# Editing a nanobody against a molybdenum-binding transcriptional regulator

The target is a bacterial molybdenum-binding transcriptional regulator, possibly a single domain of it.

Target sequence: MSKASSKTAQLKPRFRITLHGEIALGPGKVDLLEAIGRTGSISAAAREIGLSYRRAWGMVDTMNQCFKSPLVARSKGGAGGGGAELTVLGQGVIDRYRTMETKALKTVQAEWKSLSKHLNTK

Starting nanobody, numbered sequentially along the chain: EVQLVESGGGLVQAGGSLRLSCAASGRTDSIYATGWFRQAPGKERTFVARIWWLGGTTYYADSVKGRFTISRDNAKNTVYLQMNSLKPEDTAIYYCAAGVQRSPAEILYYWGQGTQVTVSS

Folding the sequences together gives this model.
Amino acid sequence: MSKASSKTAQLKPRFRITLHGEIALGPGKVDLLEAIGRTGSISAAAREIGLSYRRAWGMVDTMNQCFKSPLVARSKGGAGGGGAELTVLGQGVIDRYRTMETKALKTVQAEWKSLSKHLNTK
Amino acid sequence: EVQLVESGGGLVQAGGSLRLSCAASGRTDSIYATGWFRQAPGKERTFVARIWWLGGTTYYADSVKGRFTISRDNAKNTVYLQMNSLKPEDTAIYYCAAGVQRSPAEILYYWGQGTQVTVSS
Repeated sequence: MSKASSKTAQLKPRFRITLHGEIALGPGKVDLLEAIGRTGSISAAAREIGLSYRRAWGMVDTMNQCFKSPLVARSKGGAGGGGAELTVLGQGVIDRYRTMETKALKTVQAEWKSLSKHLNTK
Repeated sequence: EVQLVESGGGLVQAGGSLRLSCAASGRTDSIYATGWFRQAPGKERTFVARIWWLGGTTYYADSVKGRFTISRDNAKNTVYLQMNSLKPEDTAIYYCAAGVQRSPAEILYYWGQGTQVTVSS
């Protein structure tokens, strides 16, 4: 989104989960996981969300090291051979993260409403 | 180990509807996600829609959002693609694919043979 791409104000939770000095999960990494779920490849996912292949692969590598099992695994049997896809854990992580966002927004609605009265939306 | 059979393709006029089916047999308890892909003549196979069995989360390609709906009948081991408001550019062979996680680090896909959808203008 461009700077104030609309005159509509929006609250976006941006959780970062850290582990051993690494960012195990954050908004960019979950966006990447969702793109992998849509596309079935890291390279296509990277293009979709505007990342270089090298950066997308590094993010996957970090996530796979931070969790007890991989979030993204090798895939076989496709028309072009090997690729990458979400694991069952990877999808479960996306679902939990998005639920955390929804619950956080719900929890702070009164505070958000009060604050937003002071935003210059016009 | 997993066999997939697509059905429901055919010829339809623009604006019409079709419902594709993908029936799974064999070791179906190992499937965690099923999806639809399509391939137009001379083009690469592209993603259409996917459904995850845990939680039922769905994903759609932008070109079909709002027109196509993927769903699953767990009792029949069958996944459906309801295609509404069909356009000539939806003409393609539609393939069903099922994901099986062989190990924490490895996923295997099984593919059906495809079913033709032709949308006339």

All structures and binding outcomes here are computed predictions, not measurements.

## CDR2 and the helix around target Q91

Round 1 is W52R+Y59S. Predicted verdict: strongly destabilizing for binding. In the starting design, binder W52 lies against target L86, T87 and Q91, binder Y59 lies against target R38 and Q91, and each hydrogen-bonds to Q91. Without these rings the nanobody has no reliable placement, plausibly because so much packing surface is gone. The starting design remains the incumbent.

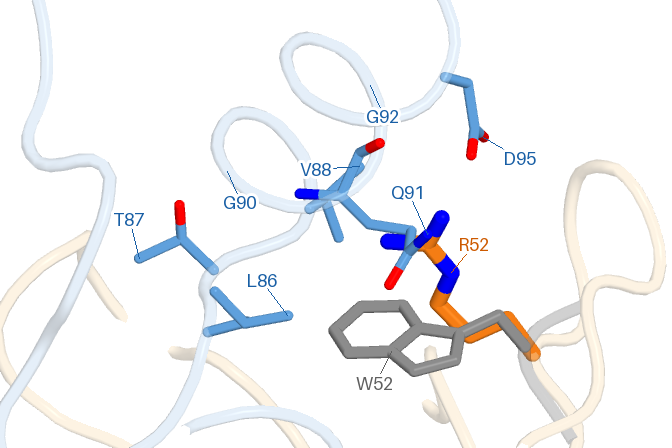
W52R overlaid on the incumbent's pose near target L86, T87 and Q91, with the old side chain gray, the new one orange and target residues blue. Throughout, dashed lines are the polar contacts of just the one model drawn; only those that persist from model to model count as bonds in the text.

In round 2, introducing W52F+G99N raises predicted affinity. Binder F52 keeps the packing against target L86 and Q91 but cannot hydrogen-bond to Q91 as tryptophan does. In CDR3, N99 grazes target E85, while Y32 in CDR1 gains a hydrogen bond to the target L86 backbone. Neither edit can be credited alone, and both carry forward in the new incumbent.

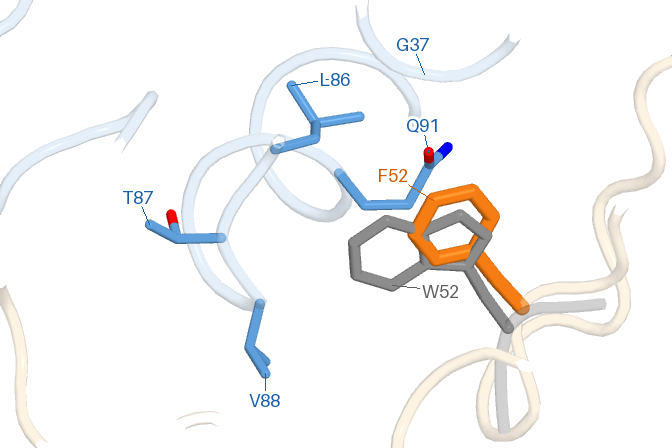
W52F beside target G37, L86 and Q91.

## CDR3 along the target strand

Under P104K+I107L, round 3, the modelled interface becomes weaker. Binder I107 sits against target A73, S75, E85 and T87, its backbone hydrogen-bonded to those of R74 and K76. Leucine keeps the packing but loses the R74 bond. Binder K104 meets target S69, which proline only brushes, and binder E106 loses its salt bridge to target K76. Proline and β-branched isoleucine both restrict a backbone, so replacing them may loosen the loop.

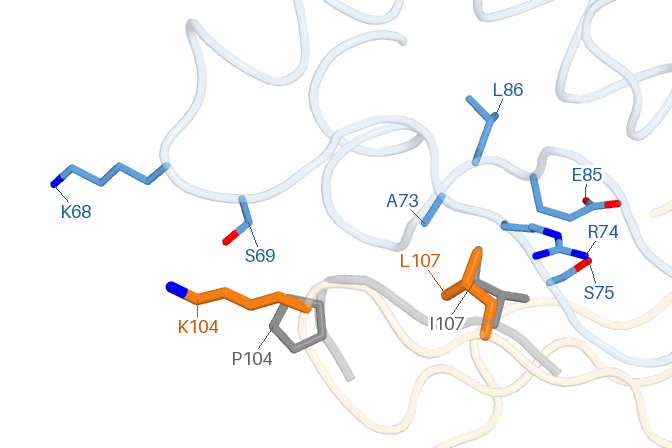
P104K and I107L near target S69, A73, R74 and S75.

With I107V+Y109F in round 4, engagement is predicted to fade. The shorter binder V107 gives up target A73, T87 and the R74 backbone bond. Binder F109, lacking a hydroxyl, loses the hydrogen bond to target E85, along with packing against S75 and G77. Binder N99 picks up a bond to target E85, apparently too little compensation.

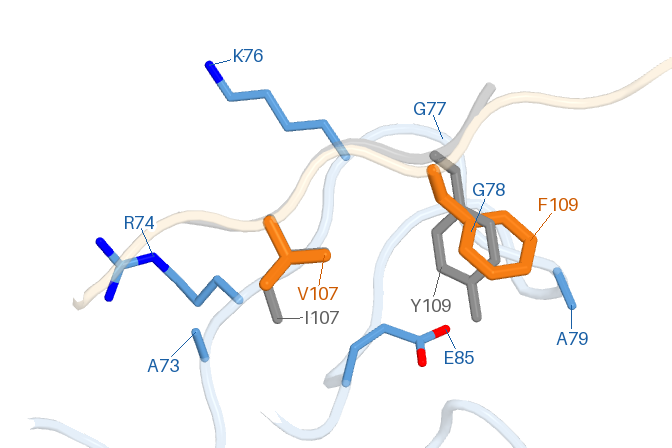
I107V and Y109F with target A73, R74, K76, G78 and E85.

Given P104E+L108Y in round 5, computed binding drops. Binder E104 contacts and hydrogen-bonds to target S69, and Y108 rests on target K76 as leucine does. These contacts do not explain the decline, though the loss of proline, shared with round 3, is a possible cause.

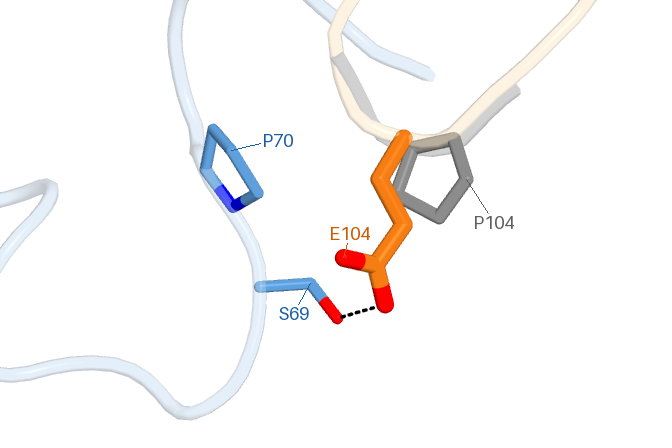
P104E beside target S69 and P70.

Next to the incumbent, the R102N variant of round 6 is expected to bind worse. Binder R102 holds a positive charge near target K76, whereas asparagine makes no lasting contact. Relieving that repulsion would ordinarily help. Binder D62 now approaches the similarly charged target E48, but the cause remains unclear.

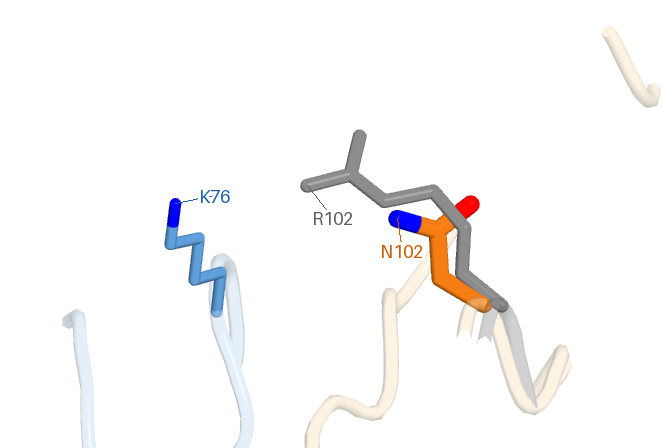
R102N near target K76.

Round 7 is I107Y. Predicted verdict: severely destabilizing for binding. No dependable bound arrangement emerges. The space beside target A73, S75, E85 and T87 probably cannot take a tyrosine ring while the two backbones stay paired.

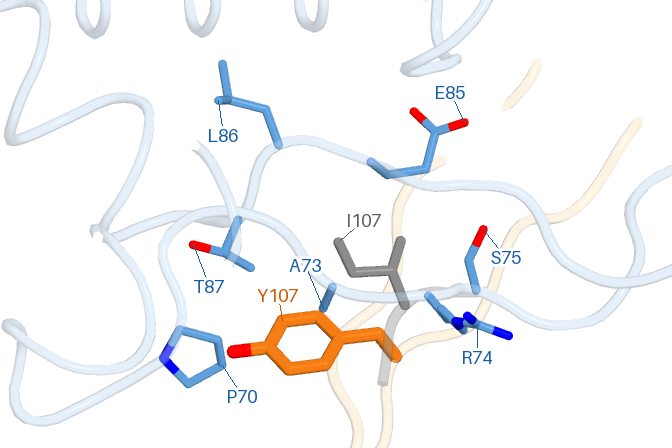
I107Y among target A73, S75, E85 and T87.

In round 8, introducing Y32L+I107G sharply lowers predicted affinity. The complex cannot be modelled with confidence. Leucine removes the tyrosine that touches target V88 and bonds to the L86 backbone, while glycine strips away the side-chain packing at binder position 107 and adds flexibility. Either loss could matter.

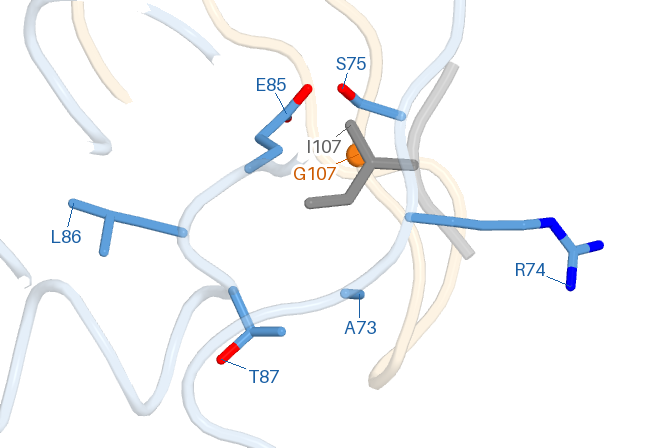
I107G with target A73, R74, S75 and E85.

Under L108T, round 9, the modelled interface is neither stronger nor weaker. Threonine only skims target K76, where leucine packs, and binder E106 loses its salt bridge to that lysine. Neither contact appears essential. The edit is not kept.

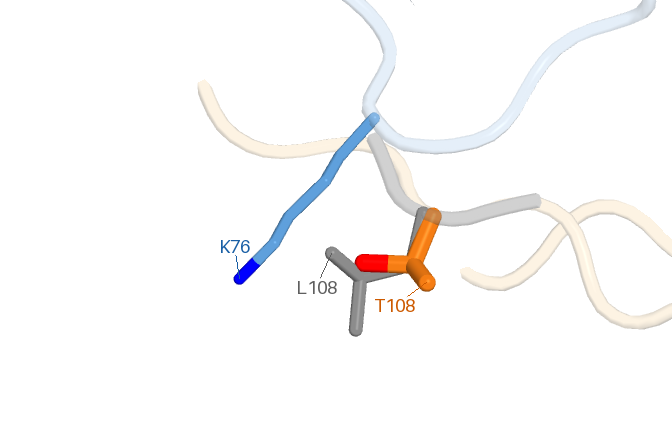
L108T beside target K76.

## Contacts flanking the strand pairing

With Y59F+E106D in round 10, engagement is expected to fade. Binder F59 retains target E34, G37, R38 and Q91 and adds L86, but has no hydroxyl for the Q91 hydrogen bond. The shorter binder D106 no longer holds target K76, and binder I107 loses its backbone bond to target R74. Round 9 tolerates losing the salt bridge, which casts suspicion on the missing hydroxyl without isolating it.

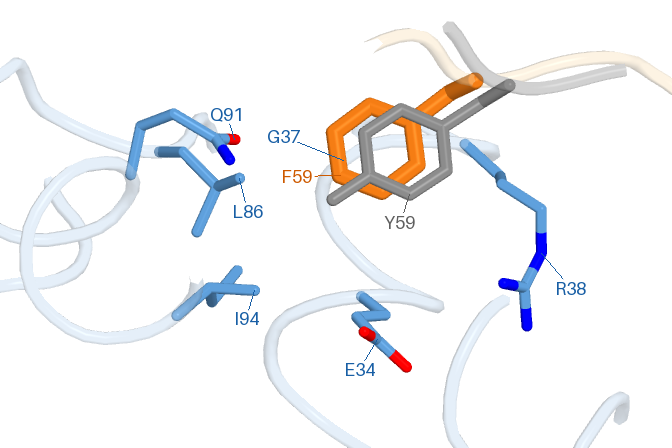
Y59F among target E34, G37, R38, L86 and Q91.

Given Y109N in round 11, computed binding stays level. Asparagine trades the hydrogen bond to target E85 for one to S75, keeping the K76 backbone bond and contact with G77. The new bond may offset the lost ring. Binder I107 again loses its bond to target R74, so that loss need not be costly. The incumbent stands.

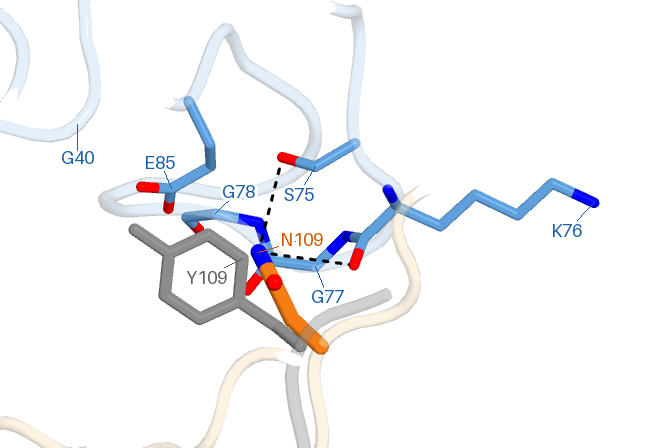
Y109N near target S75, K76, G77 and E85.

Compared with the incumbent, the W53L+A105F variant of round 12 is predicted to bind better. Binder A105 only grazes target A73 and R74, whereas phenylalanine settles against P70, a nonpolar ring well suited to an aromatic partner. Binder position 53 makes no steady contact before or after, and Y59 slips off target G37. The proline contact is the visible explanation, although W53L could act indirectly. Both edits carry forward.

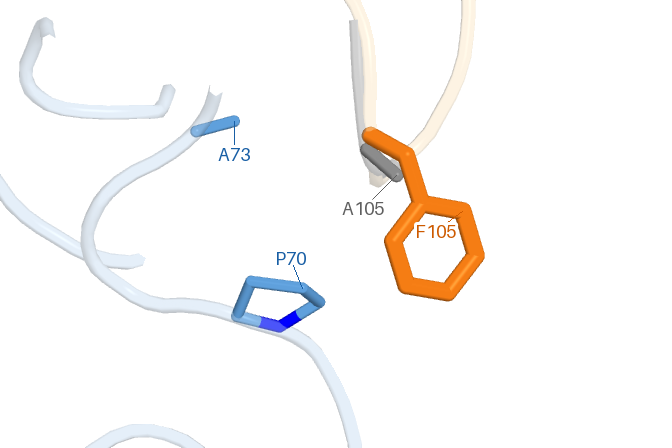
A105F beside target P70 and A73.

## Around target E85 and D95

Round 13 is R50A. Predicted verdict: strongly destabilizing for binding. Binder R50 forms a salt bridge with target E85 and a hydrogen bond to the G37 backbone. Alanine can do neither, and no trustworthy pose remains, suggesting that the long, charged arginine anchors the nanobody across these separate target segments.

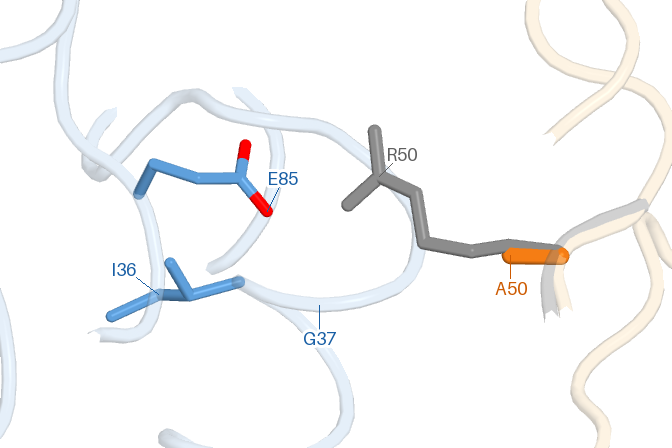
R50A overlaid on the incumbent's pose, with target I36, G37 and E85.

In round 14, introducing G55R leaves predicted affinity about the same. Where glycine has no regular partner, arginine reaches target D95 and forms a salt bridge. The cost of desolvating and ordering a flexible side chain may cancel the gain. The binder keeps G55.

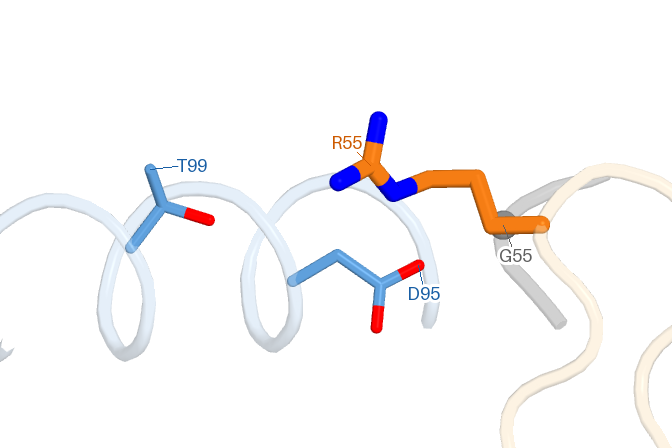
G55R near target D95 and T99.

Under R50Y+E106A, round 15, the modelled interface becomes much weaker. The edits remove the charges that pair with target E85 and K76, and the binder's placement becomes uncertain. Rounds 9 and 13 point to the arginine as the likelier cause.

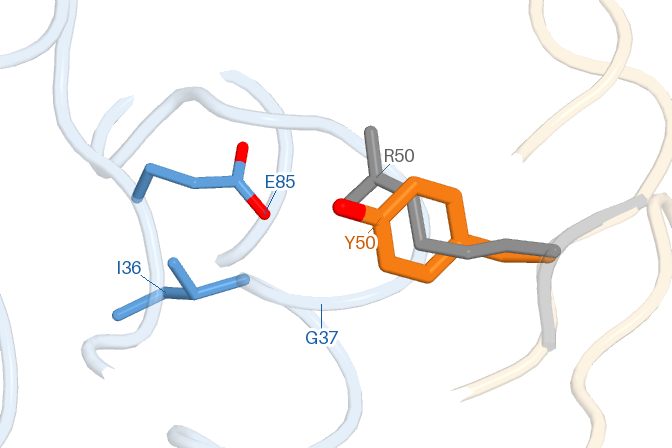
R50Y superposed on the incumbent's pose, near target I36, G37 and E85.

With R50Y+G55H in round 16, predicted engagement fades steeply. Again there is no convincing pose. Binder position 55 tolerates arginine, so the simpler inference is that neutral tyrosine cannot replace binder R50 between target G37 and E85, though histidine is not tested alone.

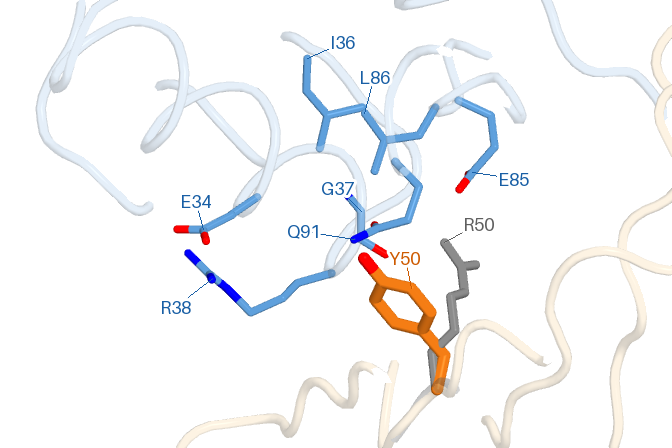
R50Y laid onto the incumbent's pose, with target E34, G37, R38 and E85.

## Packing near target G37 and G40

Given Y109W in round 17, computed binding rises. Tryptophan keeps the backbone bond to target K76 and contact with G77 and G78, spreads onto G40 and E85, and hydrogen-bonds to S75 instead of E85. Binder F47 gains target T39, and binder F52 and Y59 gain target G37, while binder F37 loses target A79. The indole seems to combine the polar bond seen with asparagine and a broad face suited to a glycine-rich surface. The edit joins the incumbent.

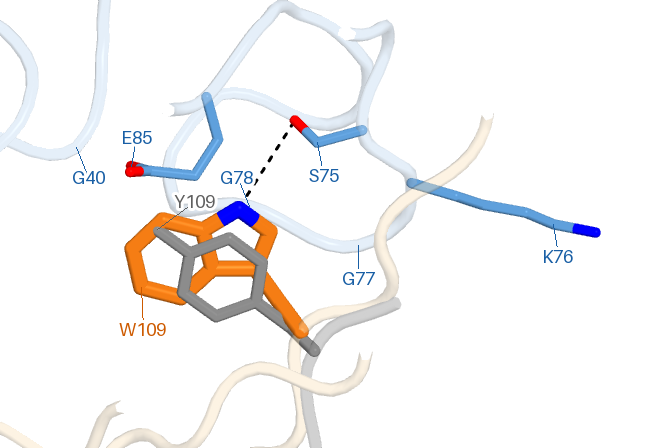
Y109W among target G40, S75, G77, G78 and E85.

Next to the incumbent, the F52L+F105Y variant of round 18 is expected to bind far worse. Binder L52 retains target Q91 but loses G37 and L86, while binder Y105 still rests on target P70. Elsewhere in the binder, Y59 loses its hydrogen bond to target Q91, F47 leaves target T39, and W109 leaves target G40. The pattern suggests that the ring at 52 helps seat the whole face, although the added hydroxyl at 105 may contribute. Neither edit is kept.

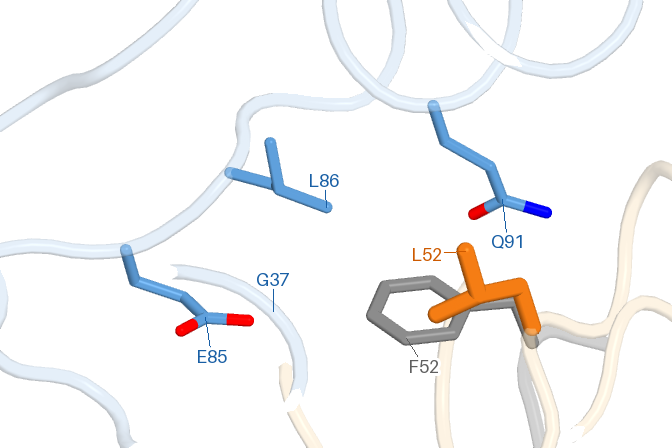
F52L with target G37, L86 and Q91.

## The whole interface

The best design is the round 17 variant, carrying W52F+W53L+G99N+A105F+Y109W. It is predicted to bind far better than the start, with a confidently modelled interface.

Final sequence: EVQLVESGGGLVQAGGSLRLSCAASGRTDSIYATGWFRQAPGKERTFVARIFLLGGTTYYADSVKGRFTISRDNAKNTVYLQMNSLKPEDTAIYYCAANVQRSPFEILWYWGQGTQVTVSS

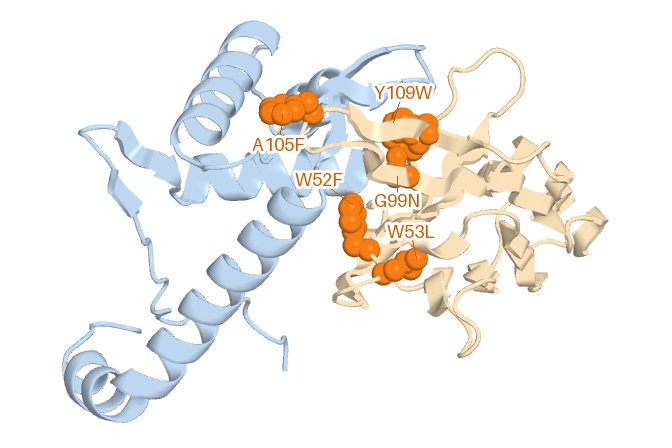
The final complex, with the target pale blue, the binder pale orange and side chains that differ from the start as orange spheres.

The predictions favor arginine at binder position 50, linking target E85 and G37, and isoleucine at 107, where CDR3 pairs with the target strand. Around these they favor aromatics: phenylalanine at 52 against target L86 and Q91, tyrosine at 59 bonding to target Q91, phenylalanine at 105 on target P70, and tryptophan at 109 across the target's glycines. Of these rings, only the tryptophan is supported by a single edit. Binder Y32, F47, T57, Q101 and W111 also line the interface but are not tested individually.

The predictions disfavor replacing binder R50 or R102, reshaping I107 and, less certainly, removing P104 or the ring at 52. Binder positions 55 and 108 look more forgiving, and an added salt bridge does not by itself promise better predicted binding.